Scientist: The target is a TfoX C-terminal domain-containing protein from Gammaproteobacteria: MHPSQSELLQLKNLGLASVNILHSVGIRSRDDLHRVGPVEAFISIRSRGINASRVLLYALQGALLDVHWNDLDPDLKARLASEADRQLSASRAR

The starting antibody Fv, numbered sequentially along each chain, is: VH: QVQLVESGGGVVQPGGSLRLSCAASGFTFSGYSMHWVRQVPGKGLEWVAIIRPNGIFQYYADSVQGRFTISRDNSKKTLFLRMNSLRAEDTAVYYCAKDAIRIGAFDYWGQGTLVTVSS VL: DIQMTQSPSTLSASVGDRVTITCRASQGIYKALAWYQQKPGKAPKLLIYKASNLQSGVPSRFSGSGSGTEFTLTITSLQPEDFATYYCQQGVYLWTFGQGTKVEIK

A model of the two together, with the target as the first chain:
């Protein structure tokens, strides 16, 4: 399916660039994103060598919560970032 | 028709180890995150651990981090919890629970298996 | 961890009563809240997800409301089978449960 026709575009925070990146790691639907998880999706994207910032991590979580990424609770953002750092370190040690 | 059946509970001394199993049927096991949730008899529920569908990502409650290991065998449709360095406060009924896609909740639970840690 | 606090801890009611149970989160959880019913010796049963959505097979006398930090579960006409313990649970970051509310026969 072409990214411009993706149901992911219906989610908050996600535009064509984000959707194309998600498709490249096998995430094509809201159910796929929920199944994989926002931290895990972010790690998969980074593991492909895509230099995604923490804004994408927050965008993914916000998409699942139907909340603008900039409106996420600061404590939640900090917890997501900490977990992403931990998982990136674990991935490199493997 | 979703069914989750836990086994492997029993009595163990402090510092001991146990391995719990959960046999799953009636759904595509490999498509869902799976959880362990425990309950001290007569008390409330405490989430213990999650494992993602592909088995690569696991997360634990602080109370069990470093002592418990969640794992899955998708070909055998089985979830596991390896519990090491057991303490009296780990005494509980342990439930296997299925993650519900898109809702952040547990839609199916097993019957539970009792773990008792005592001298 | 996001702390979930239920009130009351115990509630006495009669068949036919309207009962309300509240759940408060220590930080905003949007609508990512579930309610469970548990009877003695049984596993919990999902009633409500996303704060207000009834799980399939749950009677319409159960309803949920709220967002952010304050949530309620309402039973509009209590039935004999509704005497049980009720738990709220957040699903925003990790998973934490409220301490439970026991609904007892008066």
């Amino acid at each position: 399916m072409h990214p411009s026709q993706s149901e992911l575009l219906q989610l908050k925070n996600l535009g064509l660039a984000s959707v194309n990146i998600l498709h490249s790691v096998g995430i094509r639907s809201r159910d796929d994103l929920h199944r994989v998880g926002p931290v895990e999706a972010f790690i998969s994207i980074r593991s492909r060598g895509i230099n995604a910032s923490r804004v994408l991590l927050y965008a993914l979580q916000g998409a699942l919560l139907d909340v603008h990424w900039n409106d996420l609770d600061p404590d939640l953002k900090a917890r997501l970032a900490s977990e992403a750092d931990r998982q990136l370190s674990a991935s490199r040690a493997r | 028709q979703v069914q989750l059946v836990e086994s492997g509970g029993g009595v163990v001394q402090p510092g001991g180890s146990l391995r719990l199993s959960c046999a799953a049927s009636g759904f595509t096991f490999s498509g869902y995150s799976m959880h362990w949730v425990r309950q001290v008899p007569g008390k409330g529920l405490e989430w213990v651990a999650i494992i993602r569908p592909n088995g690569i990502f696991q997360y634990y409650a602080d109370s069990v981090q470093g002592r418990f290991t969640i794992s899955r065998d998708n070909s055998k449709k089985t979830l596991f919890l390896r519990m090491n360095s057991l303490r009296a406060e780990d005494t509980a009924v342990y439930y296997c629970a299925k993650d519900a896609i898109r809702i952040g909740a547990f839609d199916y639970w097993g019957q539970g298996t009792l773990v008792t840690v005592s001298s | 961890d996001i702390q979930m606090t239920q009130s009351p801890s115990t509630l006495s009611a009669s068949v036919g009563d309207r009962v309300t149970i509240t759940c408060r989160a220590s930080q905003g959880i949007y609508k990512a809240l579930a309610w469970y019913q548990q009877k003695p010796g049984k596993a919990p049963k999902l009633l409500i997800y996303k704060a207000s959505n009834l799980q399939s097979g749950v009677p319409s006398r159960f309803s949920g409301s709220g967002s952010g930090t304050e949530f309620t579960l309402t039973i509009t006409s209590l039935q004999p089978e509704d005497f049980a313990t009720y738990y709220c649970q957040q699903g925003v970051y990790l998973w934490t449960f409220g301490q439970g509310t026991k609904v007892e026969i008066k």

Colleague: All structures and outcomes here are computed predictions, without experimental confirmation.

Scientist: Evaluate heavy-chain Y59P/I101K/G104Q with light-chain Q27R: better, worse or equivalent? Y59 hydrogen-bonds to target E40 and contacts E83, I101 meets target R35, G104 has no stable partner, and Q27 grazes target D73, D75, L76 and R79.

Colleague: Far worse, with no reliable binding mode predicted. Proline removes a hydrogen-bonding ring, and lysine might repel target R35, but neither swap is isolated.

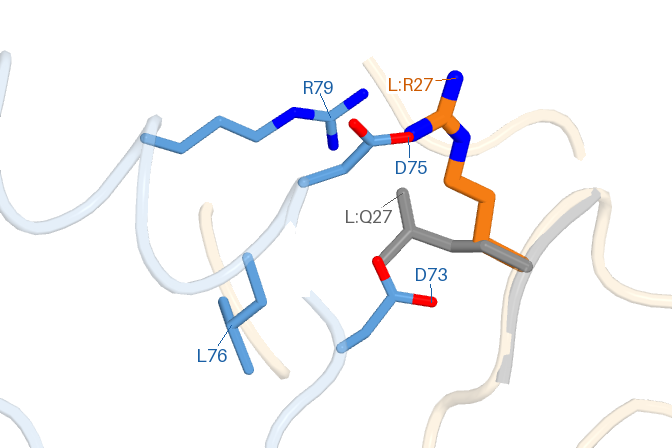
Light-chain Q27R overlaid on the earlier pose near target D73, D75, L76 and R79, with the old side chain gray, the new orange and target residues blue. The close-ups each come from a single predicted structure, whose polar contacts are dashed; the discussion ignores those that don't recur across predictions.

Scientist: Should I worry about heavy-chain G31H with light-chain Y93N? G31's backbone hydrogen-bonds to target R35, and Y93 rests against target L76 and R79.

Colleague: Yes, binding is predicted to worsen sharply, and the antibody's placement becomes uncertain. Asparagine may be too small and polar to replace the ring, or histidine may fit poorly where glycine sits.

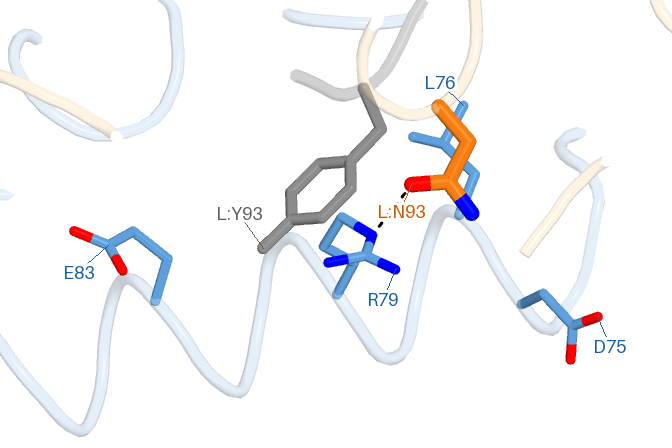
Light-chain Y93N near target D75, L76, R79 and E83.

Scientist: Is heavy-chain P53F/I101F with light-chain Q27F/Y93F favourable or unfavourable? P53 and I101 both contact target R35, Q27 skims the patch around target D73, and Y93 meets target L76 and R79.

Colleague: Favourable in the prediction, so this candidate replaces the start as the reference we build on. F53 keeps target R35, F101 adds target H34, F27 lies against target D73 and L76, and F93 shifts to target L80 and E83. The rings probably cover the helices better, though no single swap can take the credit.

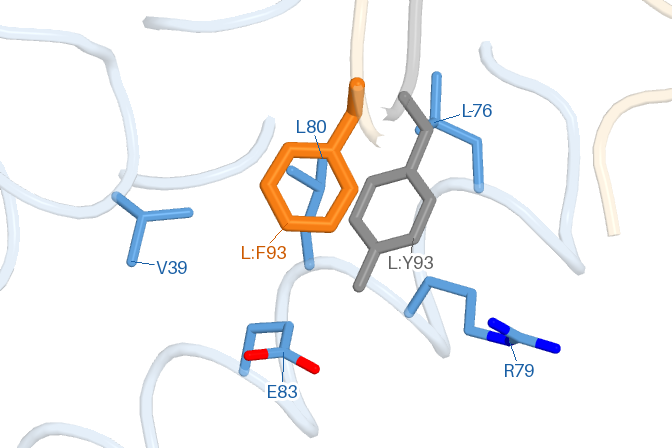
Light-chain Y93F near target V39, L76, R79, L80 and E83.

Scientist: Your verdict on light-chain F27S/L94E: help, hindrance or neither? F27 contacts target D73 and L76, while L94 has no consistent partner.

Colleague: Neither, really; predicted binding is similar, and the reference stands. E94 forms a salt bridge with target R79 and heavy-chain I103 reaches target L65, but S27 only brushes target D73. The gains and losses may cancel.

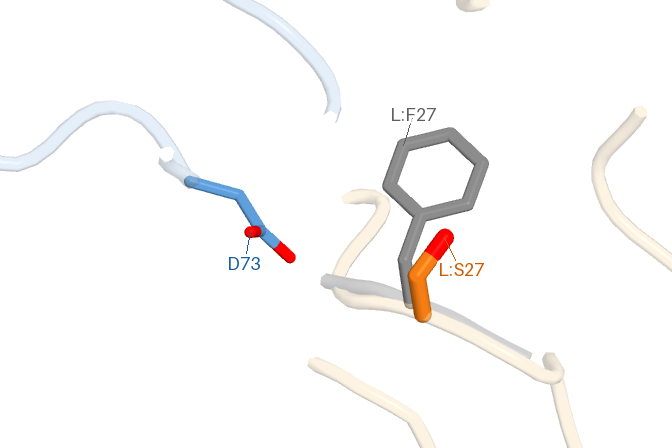
Light-chain F27S near target D73, with the old binder overlaid on the new pose.

Scientist: Would you expect heavy-chain Y59L/F101M with light-chain F27Y/Y30R to help? In that order, the old residues touch target E40 and E83, H34 and R35, D73 and L76, and L65.

Colleague: No, it is expected to hinder engagement. R30 gains a salt bridge to target D66 and a hydrogen bond to target L65's backbone, Y27 adds target D75, and heavy-chain R52 reaches target V36. However, L59 loses the hydrogen bond to target E40 and M101 loses target H34, which may matter more.

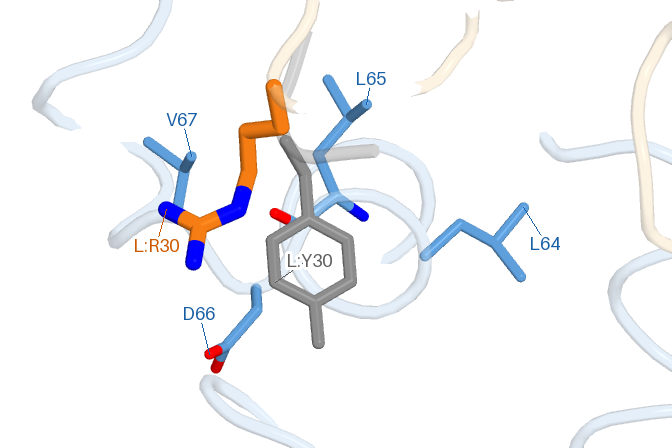
Light-chain Y30R near target L64, L65, D66 and V67.

Scientist: Would heavy-chain S30D/G104L make the binder better? Neither old residue touches the target consistently.

Colleague: Probably, yes; the prediction improves, making this the reference. D30 still has no stable partner and L104 only grazes target H34, so the contacts don't explain the gain.

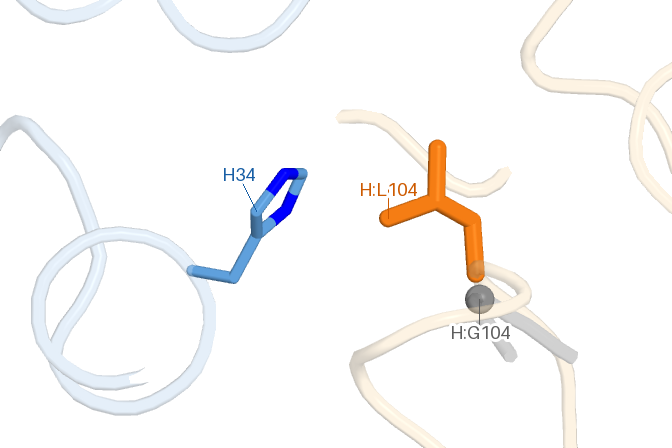
Heavy-chain G104L near target H34.

Scientist: Evaluate heavy-chain F53A with light-chain F27D/G28R/F93H. F53 now covers target R35 and V36, F27 meets target D73, D75 and R79, G28's backbone hydrogen-bonds to target D73, and F93 contacts target R79.

Colleague: A far worse predicted binder, with no dependable pose. Stripping hydrophobic rings from both chains may be costly, and D27 could repel target D73 and D75.

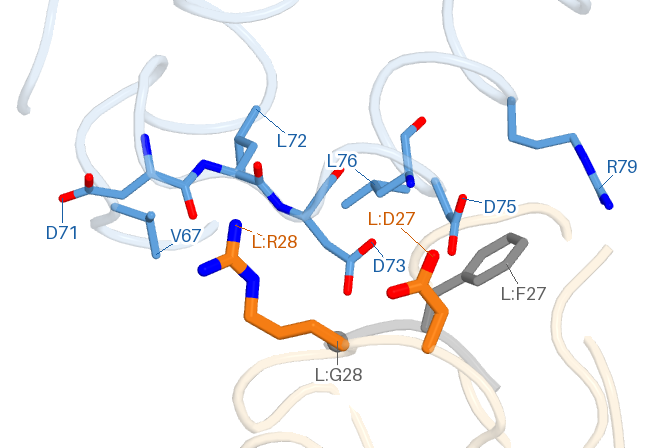
Light-chain F27D/G28R overlaid on the earlier pose near target D73, D75, L76 and R79.

Scientist: Should I worry about heavy-chain R52K? R52 lies against target E40 and forms a salt bridge with it.

Colleague: No, it is predicted to enhance binding and becomes the reference. K52 still touches target E40 but trades the salt bridge for hydrogen bonds to the backbone of target R35 and V36. Lysine's compact charged tip may suit those carbonyls better. Light-chain G28 meanwhile loses its bond to target D73.

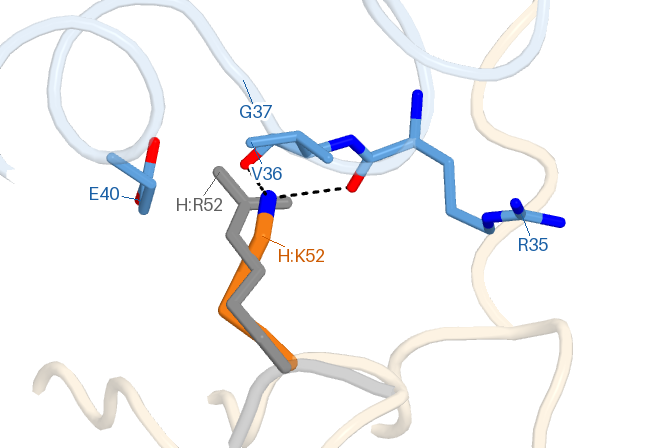
Heavy-chain R52K near target R35, V36, G37 and E40.

Scientist: State whether heavy-chain G31R/K52W/F57N/Q58D is favourable. K52 makes those backbone bonds, F57 covers target E40, I43 and Q87, G31 brushes target R35, and Q58 skims target R86 and Q87.

Colleague: Strongly unfavourable as modelled, with no trustworthy complex. Tryptophan probably cannot reproduce lysine's bonds, and R31 might repel target R35, but the causes can't be separated.

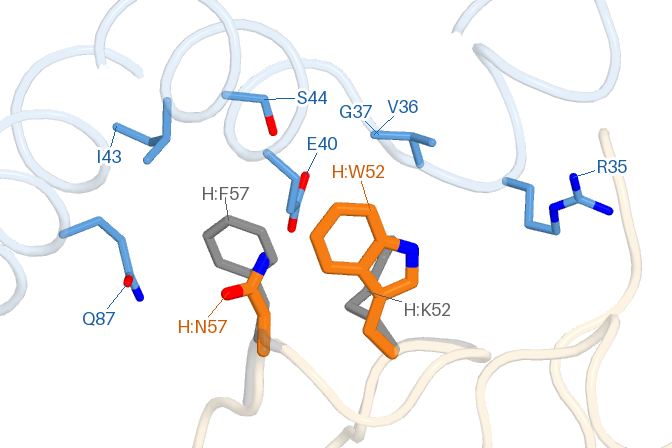
Heavy-chain K52W/F57N overlaid on the earlier pose near target R35, V36, E40, I43 and Q87.

Scientist: Is heavy-chain A100D a help, a hindrance or neither? A100 makes no lasting target contact.

Colleague: Neither, by the prediction, so we keep alanine. D100 finds no partner either. Heavy-chain R102 loses packing against target D31 and approaches like-charged target R35, perhaps offset by light-chain G28 regaining its bond to target D73.

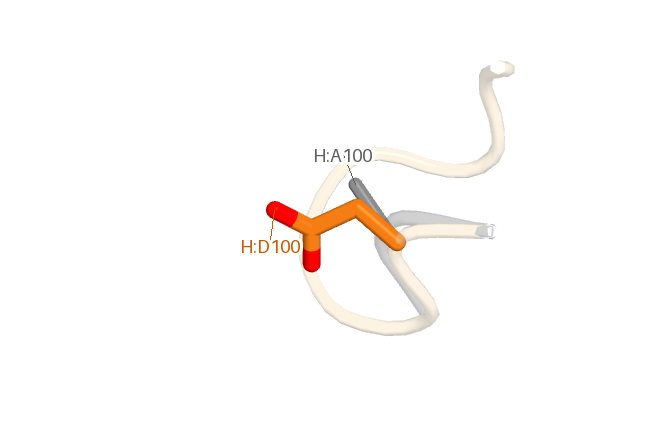
Heavy-chain A100D, with no target residue close enough to draw.

Scientist: Would you expect heavy-chain F53E/Q58T/R102Y with light-chain V92M to help? F53 covers target R35 and V36, Q58 grazes target R86 and Q87, R102 salt-bridges target D31, and V92 sits against target L65 and L76.

Colleague: No, predicted engagement is much poorer, and no convincing pose emerges. Losing the salt bridge or the F53 ring could contribute, as could methionine crowding the target leucines.

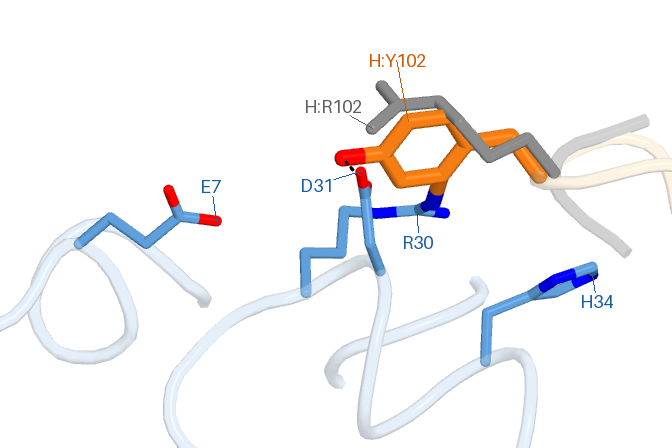
Heavy-chain R102Y near target E7, R30, D31 and H34.

Scientist: Would heavy-chain F101Y make the binder better? F101 lies across target D31, H34 and R35.

Colleague: Probably not; predicted binding looks unchanged, and phenylalanine stays. Tyrosine touches the same residues, suggesting that the ring does the work and the hydroxyl adds little.

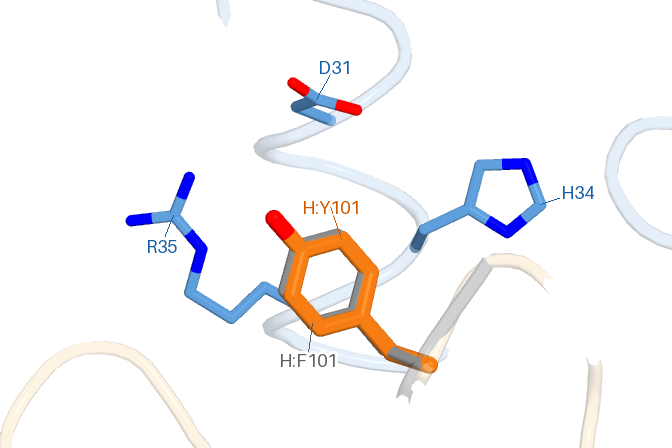
Heavy-chain F101Y near target D31, H34 and R35.

Scientist: Evaluate heavy-chain F57R: better, worse or equivalent? F57 rests on target E40, I43 and Q87.

Colleague: Equivalent as computed, so the reference holds. R57 gives up target E40 and I43 but hydrogen-bonds to target Q87, as does heavy-chain Y59. Light-chain G28 regains target D73, while heavy-chain K52 loses its bond to target R35. The new polar contacts may make up for the losses.

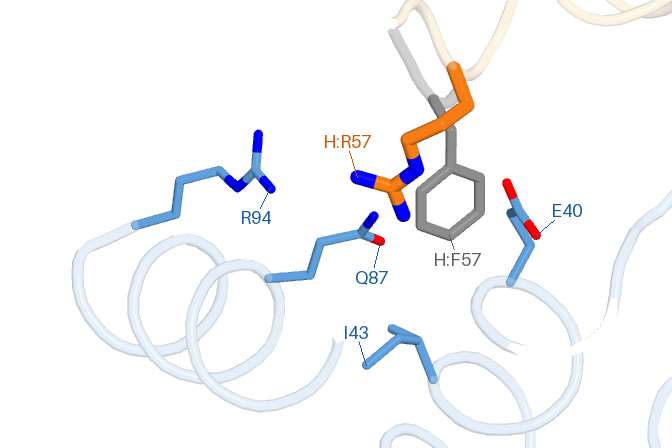
Heavy-chain F57R near target E40, I43, Q87 and R94.

Scientist: Should I worry about heavy-chain F53A/A100S/F101I with light-chain F93L? F53 meets target R35 and V36, A100 has no regular partner, F101 covers target D31, H34 and R35, and F93 spans target L76, R79, L80 and E83.

Colleague: Yes, this candidate is predicted to bind worse. A53 keeps only target R35, I101 only target D31, and L93 only target R79, while S100 adds no contact. Despite some gains elsewhere, the smaller side chains probably cover too little surface.

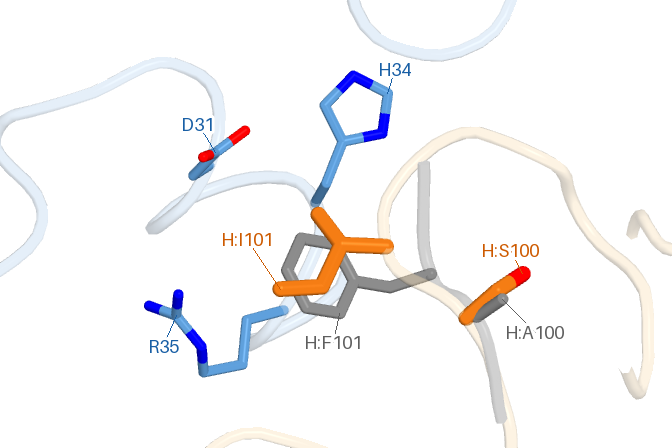
Heavy-chain A100S/F101I near target D31, H34 and R35.

Scientist: Is heavy-chain S33T favourable or unfavourable? S33 lightly touches target R35.

Colleague: Unfavourable in the prediction, so serine stays. T33 touches just as lightly, but heavy-chain K52 loses its bond to target R35's backbone. The extra methyl may nudge the lysine aside.

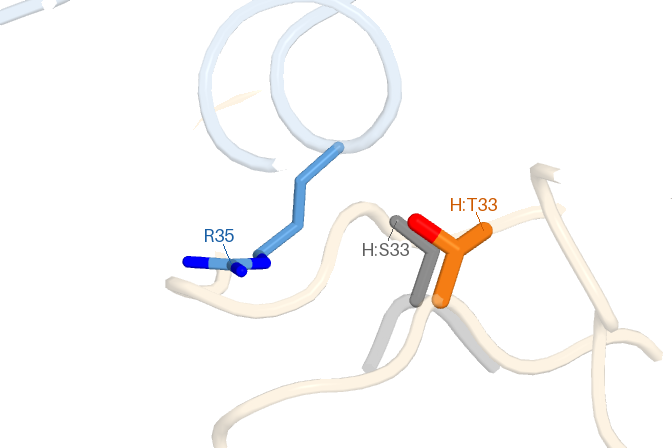
Heavy-chain S33T near target R35.

Scientist: Which candidate is best overall?

Colleague: The one carrying heavy-chain S30D/R52K/P53F/I101F/G104L and light-chain Q27F/Y93F: VH: QVQLVESGGGVVQPGGSLRLSCAASGFTFDGYSMHWVRQVPGKGLEWVAIIKFNGIFQYYADSVQGRFTISRDNSKKTLFLRMNSLRAEDTAVYYCAKDAFRILAFDYWGQGTLVTVSS VL: DIQMTQSPSTLSASVGDRVTITCRASFGIYKALAWYQQKPGKAPKLLIYKASNLQSGVPSRFSGSGSGTEFTLTITSLQPEDFATYYCQQGVFLWTFGQGTKVEIK

It is predicted to bind far better than the start, with a confidently modelled interface.

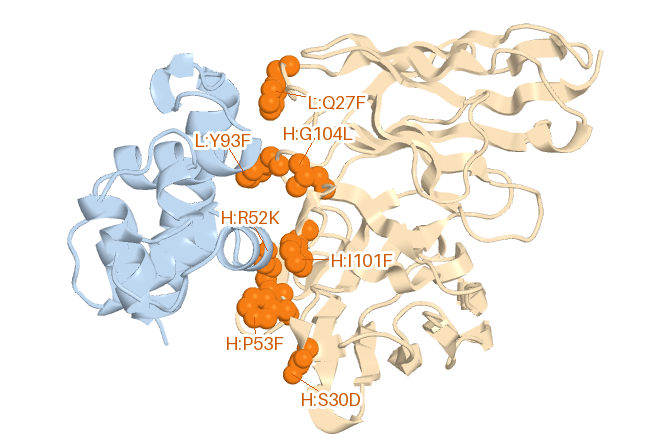
The final complex, with the target pale blue, the binder pale orange and side chains that differ from the start as orange spheres.

Scientist: What does this target want from a binder?

Colleague: The predictions favour aromatic coverage of two patches. Heavy-chain F53 and F101 cover target D31, H34, R35 and V36, with tyrosine also acceptable at 101. Light-chain F27 and F93 cover the stretch from target D73 to E83, while light-chain Y30 and V92 supply hydrophobic contact around target L65.

They also favour well-placed polar groups on the heavy chain. Lysine at 52, bonding to the backbone of target R35 and V36, has the clearest support. Y59 hydrogen-bonds to target E40 and R102 pairs with target D31, while position 57 accepts phenylalanine or arginine. Heavy-chain D30 and L104 help as a pair, for unclear reasons.

The predictions argue against threonine at heavy-chain 33, shrinking several interface rings together, and combinations that remove those polar anchors. A new salt bridge does not guarantee better predicted binding when existing contacts are lost along the way.